The target is the Ppx/GppA phosphatase from Streptococcus.

Target sequence: MNYGIVDIGSNTIRLNVYQVEENGYTILFSKKYTVGLASYFEEDKLSREGIEGLKVTISNILDIKKSVKIEQMLFFATASLRNATNNQEIIVEVKDELGITIDLLSQDEESRLGHIGIEEVYGKTDGLFVDIGGGSSEVAIYQDDGIVGDASLSIGSLSLSKEFVKEILPVEAEFFAMRNHVKGLLKSKTDLGTFETLFGIGGTVRAIGRVIQSMGKTESSTQFSVKQLKNLSKKMVSYDKRAFKTLIKIAPDRLHTFVPGMAILLEICKKYDVEMVFVSNKGIREGYLLDYLEKNK

Starting minibinder, 83 residues: MSQREIIKELLEVALGKLIKSDLATFESDGDLDEGLSTAQNAAKIDPEYQKAVDYFEGYARSNDPDLRQKAIDLLRQLIKQFS

Here is the predicted structure of the unmutated complex.
């Protein structure tokens, strides 16, 4: 049976279509829509333009059923829509006009589902888990019995870019301002200890790993040292030609969020004394699918 | 890297993604989305490039081959201006 999972994020809306069988699942394809919903917010409300863009995107996603047999299409939303003061009006409008229900995830649900995705790749692991999104950053500590610490932030790579970056690429002063802001937010969190390793999910961390690998700094894109991260950040803020050509080649759609995302990751790593980052290619969308299948046995 | 060098690289990537985009893309049409968002980043730097974005977006929405060709032609024309 084929399932569509639609992740309505701050920067992108992403469709993954999975083929599910008795003993597992495989991804058939994915499609990304760079809508930038966070850009359409006015005083914590999604503007009419943003709502129409969301509806057009959902309509285009639903049209995929004309070409592919999909048994269920499930829609969930995270930080941007969760925090919109008009989110209930939007959910009702989308339901009435397009016939679909958007599942607004709490921050705790988002963290839990992301962790299910990490366990799919790495098996049962204790430690520090991070998902840097466009509108929020999920930061949690897992131990045998679940989440035992939470330092999640209500900022992400896109929202940080909007607040601190005048143009598309930050100058050095803007980079330090972003880092100081994140540092301040982390300082208000309960001390969760130190962690030699960090497990990361989401597009920001994956893109960082791919750029570091491509520049010849690691053997794989799924792990890198904090030292390599610091070195890349210095190249990015100095507008190093090779670093930018690599970013444009690898993730041209992340040009405006890559450096803000690095600022968030650097401060989290600094706060918890991290030395190594491990990247999961499975995250909240896989977690959502698996959780849904378990609940609907 | 200068702002003009960045724009040139973005336009070249957007053009490449547009040319590689597949009409029937069960495995992936991420090239189309990446191409469009890349072109949008160029237009954010300088609105001169917005018309190419408009054609590209129109193609992405409608699958109209005339809009695709207009986007390709305009992107090529704009890239030539950097030589």
């Amino acid at each position: 049976m084929n399932y569509g999972i639609v992740d309505i994020g701050s920067n992108t809306i992403r469709l993954n279509v999975y083929q599910v069988e008795e003993n597992g699942y495989t991804i058939l394809f994915s499609k990304k829509y760079t809508v930038g919903l966070a850009s359409y917010f006015e005083e914590d409300k999604l503007s009419r333009e943003g709502i129409e863009g969301l509806k057009v995107t959902i309509s285009n996603i639903l049209d995929i059923k004309k070409s592919v047999k999909i048994e269920q299409m499930l829609f969930f939303a995270t930080a941007s829509l969760r925090n919109a003061t008009n989110n209930q009006e939007i959910i009702v409008e989308v339901k009435d006009e397009l016939g679909i229900t958007i599942d607004l995830l709490s921050q705790d649900e988002e963290s839990r589902l992301g962790h299910i995705g990490i366990e799919e790749v790495y098996g049962k692991t204790d430690g520090l888990f991070v998902d840097i999104g466009g509108g929020s950053s999920e930061v949690a500590i897992y131990q045998d019995d679940g989440i035992v610490g939470d330092a999640s932030l209500s900022i992400g790579s896109l929202s940080l870019s909007k607040e601190f970056v005048k143009e598309i690429l930050p100058v050095e002063a803007e980079f330090f301002a972003m880092r100081n802001h994140v540092k301040g937010l982390l300082k208000s969190k309960t001390d969760l200890g130190t962690f030699e390793t960090l497990f990361g999910i989401g597009g920001t961390v994956r893109a960082i790993g791919r750029v570091i690998q491509s520049m010849g700094k690691t053997e794989s894109s799924t792990q890198f040292s904090v030292k390599q991260l610091k070195n890349l950040s210095k190249k990015m803020v100095s507008y190093d030609k090779r670093a930018f050509k690599t970013l444009i080649k690898i993730a041209p759609d992340r040009l405006h969020t890559f450096v803000p995302g690095m600022a968030i990751l650097l401060e989290i790593c600094k706060k918890y004394d991290v030395e190594m980052v491990f990247v999961s290619n499975k995250g909240i969308r896989e977690g959502y699918l698996l959780d849904y299948l378990e609940k609907n046995k | 890297m200068s702002q003009r060098e960045i724009i040139k690289e973005l336009l070249e990537v957007a053009l490449g993604k547009l040319i590689k985009s597949d009409l029937a893309t069960f495995e992936s049409d991420g090239d189309l989305d990446e191409g469009l968002s890349t072109a949008q980043n160029a237009a954010k730097i300088d609105p001169e490039y917005q018309k190419a974005v408009d054609y590209f977006e129109g193609y992405a929405r409608s699958n109209d081959p005339d809009l695709r060709q207009k986007a390709i032609d305009l992107l090529r024309q704009l890239i030539k201006q950097f030589s």

Every structure and binding effect described here was predicted by computation, not measured.

## Variant 1: I45A

The change I45A left the prediction essentially level with the starting design. Ile45, in the binder's second helix, rested against Ile168 in a target loop, and the smaller alanine still reached it. Elsewhere, binder Ile6 and Asn41 gained contacts with target Leu169 and His256, respectively, while binder Glu5 lost its salt bridge to target Lys241. These shifts may have offset one another. The starting design remained the running best.

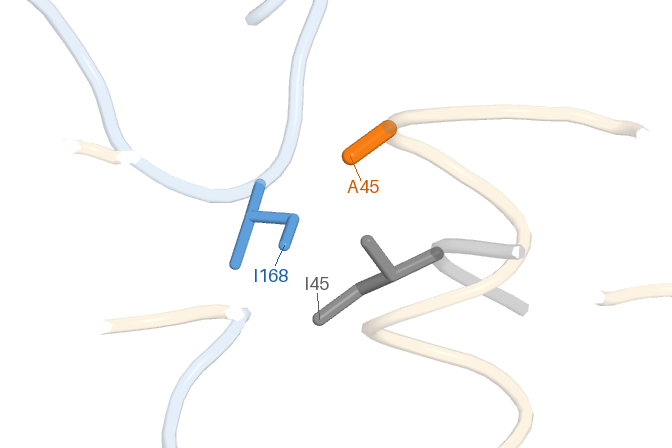
I45A is shown beside target Ile168, with the old side chain gray, the new one orange and the target residue blue. These views use one predicted model apiece and draw its polar contacts as dashes; the text follows the consensus of the predictions, so the two can differ.

## Variant 2: F26Y, D29N, E34L

Together, F26Y, D29N and E34L were computed to be favorable. All lay in the second helix. Phe26 had touched target Ser67 and Val68, whereas Tyr26 met Phe29, Ile64 and Val68. Asp29 had only grazed target Ser30, and Asn29 lay against target Lys31.

Position 34 offered the clearest chemical rationale. Glu34 had held a negative charge near target Asp253; leucine removed that charge and fitted against target Pro252 and Asp253. Relief of repulsion plausibly helped, although the three contributions could not be separated. Binder Ile6 also gained contact with target Leu169, and binder Asp33 lost a hydrogen bond to target Thr34. This variant became the running best.

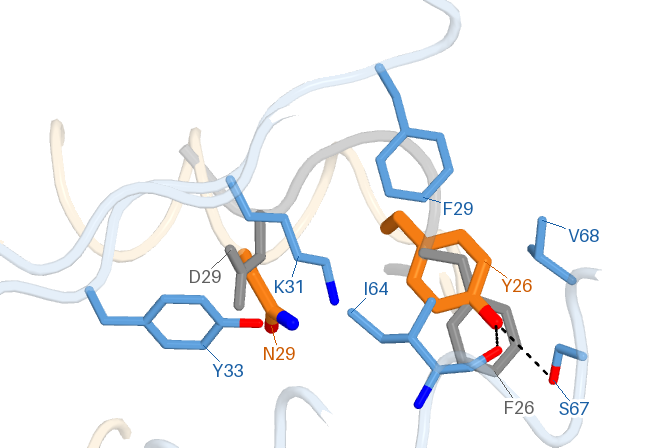
F26Y and D29N are shown with target Phe29, Lys31, Tyr33, Ile64, Ser67 and Val68, with the old binder laid onto the new pose.

## Variant 3: I6L

I6L made no appreciable difference to predicted binding. In the first helix, Ile6 touched target Leu169, and leucine kept that contact while also reaching target Leu255. The two side chains are hydrophobic isomers, and the site appeared to accept either. Ile6 was retained.

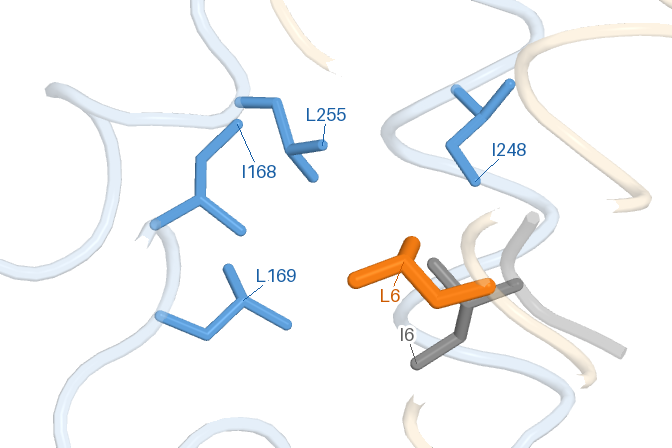
I6L is shown among target Ile168, Leu169, Ile248 and Leu255.

## Variant 4: Q3K, L10P, L34E

The variant carrying Q3K, L10P and L34E came out far behind in the prediction. It could not be placed reliably on the target, so only the old contacts offered clues. Gln3 had merely brushed target Glu167, but Leu10 had sat against the hydrophobic target residues Ile248 and Leu255.

Proline lacks a backbone amide hydrogen and tends to break helices, so L10P may have distorted the first helix at a contact point. L34E also restored the acid that had lain near target Asp253. The starting design had held a pose with Glu34, making proline the stronger suspect, though it was not tested alone. All three changes were discarded.

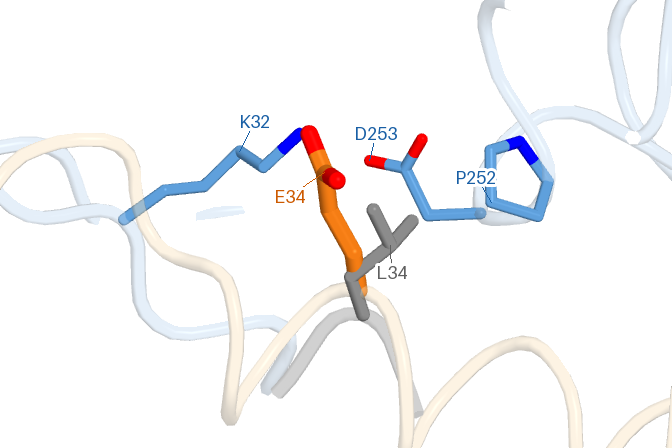
L34E is shown with target Lys32, Pro252 and Asp253.

## Variant 5: Q3E, N41V

With Q3E and N41V, the binder was predicted to bind more tightly. Asn41, in the second helix, had touched target Ile168 and made a hydrogen bond to the backbone of target Pro252. Valine gave up both and settled against target Asp253 and Leu255. Hydrogen bonds appeared from binder Ser37 to target Asp253 and from binder Asp33 to the backbone of target Lys32.

Glu3 lay near the like-charged target Glu167, which would ordinarily be a cost. A small nonpolar side chain at position 41 therefore seemed the likelier source of the gain, but neither change was isolated. Both entered the running best.

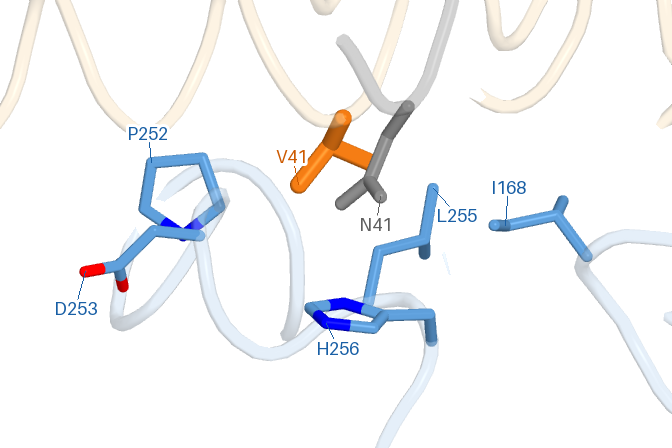
N41V is shown with target Ile168, Pro252, Asp253, Leu255 and His256.

## Variant 6: L34E, V41N

The reversions L34E and V41N were computed to be strongly unfavorable. Glu34 again faced target Asp253 with a like charge, replacing leucine's contacts. Asn41 touched target Ile168 and Leu255 and recovered its hydrogen bond to the Pro252 backbone, but the bond between binder Ser37 and target Asp253 disappeared.

The result suggested that this target loop was better served by the nonpolar pair, without showing which member mattered more. A buried polar group must shed its water, so a hydrogen bond need not bring a net gain. Leu34 and Val41 stayed.

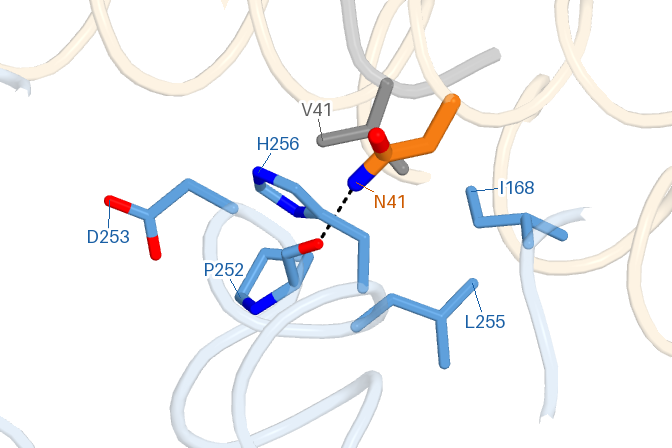
V41N is shown with target Ile168, Pro252, Asp253, Leu255 and His256.

## Variant 7: E9W, D33Y

Introducing E9W and D33Y put the design far behind in the prediction, with no dependable bound arrangement. Glu9, in the first helix, had formed a salt bridge with target Lys245 and touched target Ile248. Asp33, in the second, had hydrogen-bonded to the backbone of target Lys32. Bulky aromatic rings probably removed these polar anchors and may have crowded the interface, though either change could have been responsible. Neither was kept.

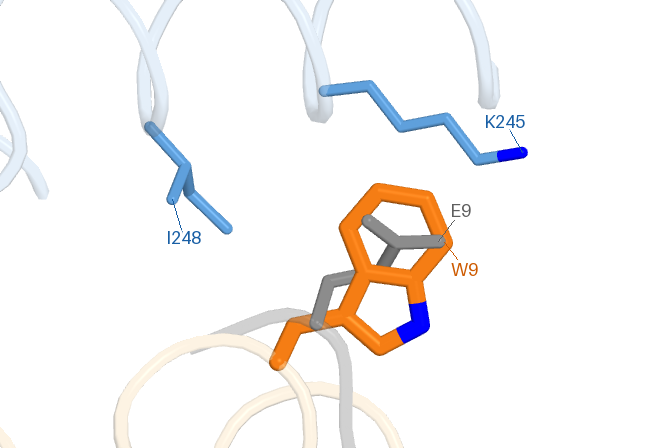
E9W is shown beside target Lys245 and Ile248.

## Variant 8: K44M

The single change K44M came out far ahead in the prediction. Lys44, near the end of the second helix, had made only glancing contact with target Ile168 and His256, whereas methionine packed against both. Methionine is long and flexible like lysine but uncharged, so it could probably cover this patch without the cost of burying a charge.

Binder Ile6 also gained contacts with target Tyr239 and Phe244, and binder Ile45 with target Leu169, while binder Met1 lost one with Phe244. The variant became the running best.

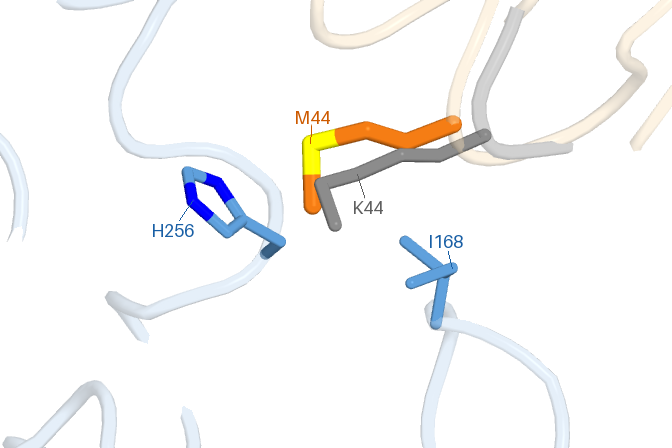
K44M is shown with target Ile168 and His256.

## Variant 9: S2T, E12I, A39F

The combination of S2T, E12I and A39F was predicted to bind more weakly. None of the original residues had a persistent target contact; afterward, Thr2 just brushed target Tyr239, and Ile12 and Phe39 still had none.

The effects appeared indirect. Binder Glu3 gained hydrogen bonds to the backbones of target Ile168 and Leu169, and binder Ile6 reached target Leu255. However, binder Met1 lost target Lys245, and binder Glu9 and Leu10 both lost target Ile248. The losses along that target helix may have outweighed the gains. The changes were dropped.

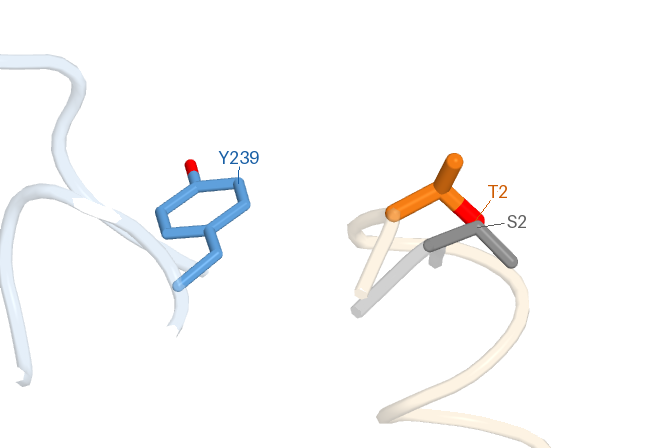
S2T is shown near target Tyr239.

## Variant 10: M1A

M1A was computed to be unfavorable. At the binder's amino terminus, Met1 had lain against target Lys241 and Lys245 and shared a backbone hydrogen bond with target Tyr239. Ala1 made no lasting contact, and the binder adopted a different pose. Alanine has the same backbone groups, so the long methionine side chain had presumably helped hold the terminus where that bond could form. Met1 was retained.

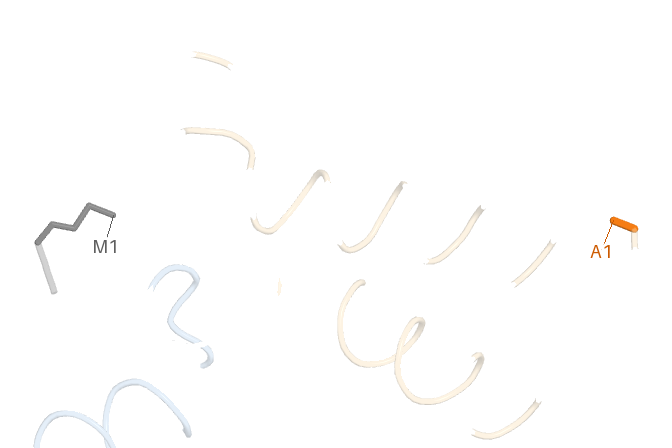
M1A is shown with the old binder laid onto the new pose and no target residue close enough to draw.

## Variant 11: A24G, R61K

A24G and R61K together were neutral in the prediction. Position 24, in a binder loop, and position 61, in the third helix, had no steady contact with the target before or after. Binder Asp33 lost its hydrogen bond to the backbone of target Lys32, suggesting that this bond was dispensable. The running best was unchanged.

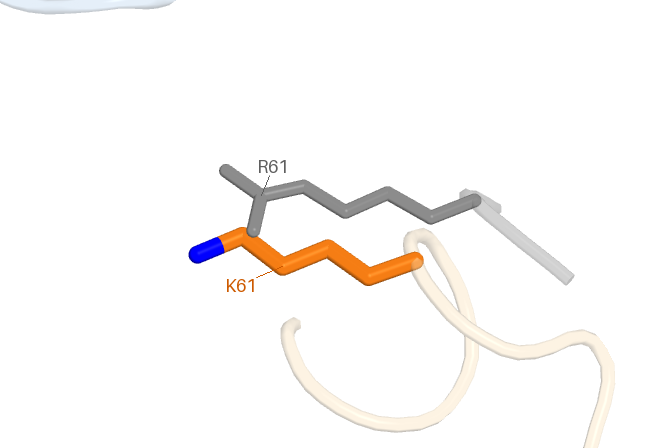
R61K is shown with no target residue near enough to draw.

## Variant 12: K20A

Predicted binding stayed about the same with K20A. Neither lysine nor alanine engaged the target from this first-helix position. Binder Ile6 lost its contact with target Leu169, at no evident cost. The change was not carried forward.

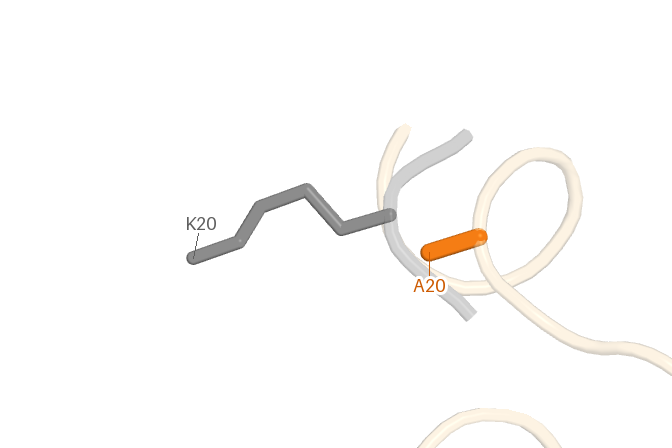
K20A is shown without target residues, none being close enough.

## Variant 13: T25N

The T25N variant came out level with the running best in the prediction. One small polar residue replaced another in a binder loop, and neither held a contact with the target, consistent with the neutral result. Thr25 was kept.

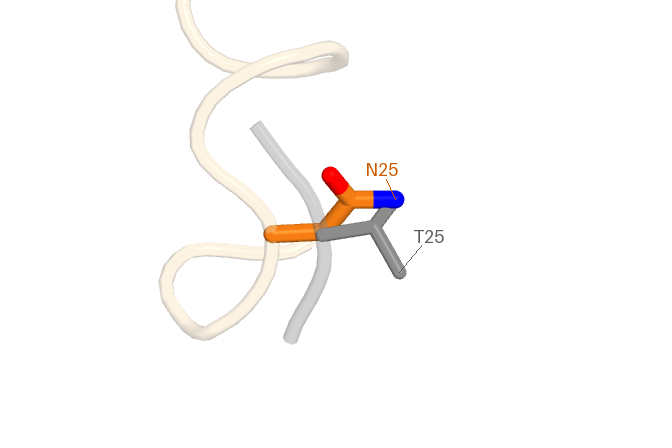
T25N is shown with no target residue within drawing range.

## Variant 14: E9Y

With E9Y alone, the binder was predicted to bind far more weakly. Tyrosine still touched target Lys245 and Ile248 but could not replace glutamate's salt bridge to the lysine. Binder Ile6, Leu10 and Ile45 also lost contacts with target Tyr239, Pro252 and Leu169, respectively.

Both variants with an aromatic residue at position 9 thus fared poorly, and this one isolated the position. Lost charge pairing, added bulk or both could explain the result. Glu9 stayed.

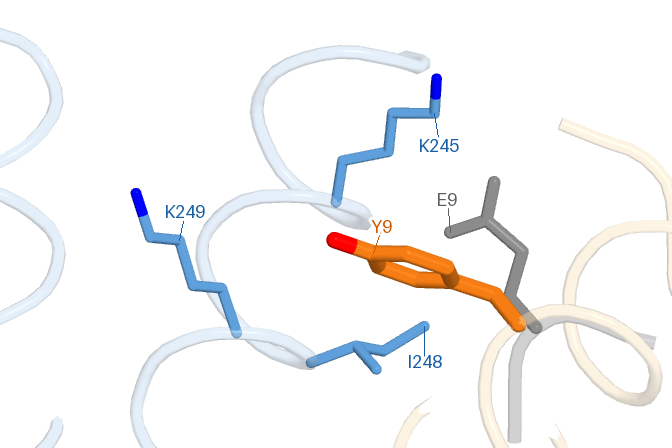
E9Y is shown with target Lys245, Ile248 and Lys249.

## The resulting design

Variant 8 was the best overall and came out far ahead of the starting design in the prediction, with a confidently modelled interface. It carried Q3E, F26Y, D29N, E34L, N41V and K44M.

Final sequence: MSEREIIKELLEVALGKLIKSDLATYESNGDLDLGLSTAQVAAMIDPEYQKAVDYFEGYARSNDPDLRQKAIDLLRQLIKQFS

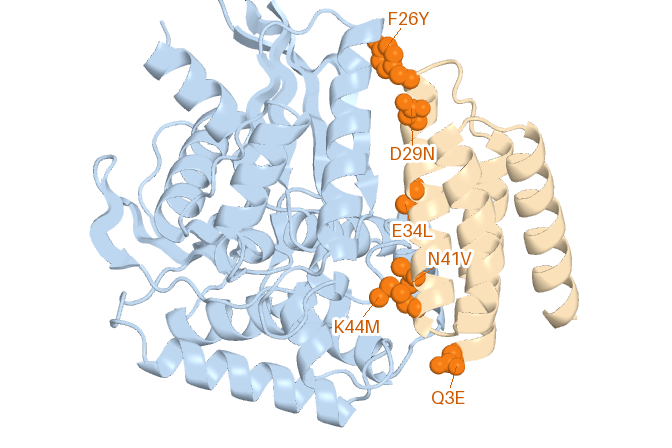
The whole final complex is shown with the target pale blue, the binder pale orange and the side chains that differ from the start as orange spheres.

The predictions favored a largely nonpolar face on the binder's second helix: leucine at 34 and valine at 41 against the target loop bearing Pro252, Asp253 and Leu255, and methionine at 44 against target Ile168 and His256. Only Met44 had its benefit isolated. Tyr26, against target Phe29, belonged to a favorable group of changes, and Ser37 supplied a hydrogen bond to target Asp253.

Toward the binder's amino terminus, the predictions favored a long side chain at Met1 and an acid at Glu9 opposite target Lys245, with Ile6, Leu10 and Val13 providing hydrophobic contact. They disfavored shortening Met1 or placing an aromatic ring at position 9, as well as combinations that put proline at 10 or returned glutamate to 34 and asparagine to 41. Changes away from the interface brought no predicted gain.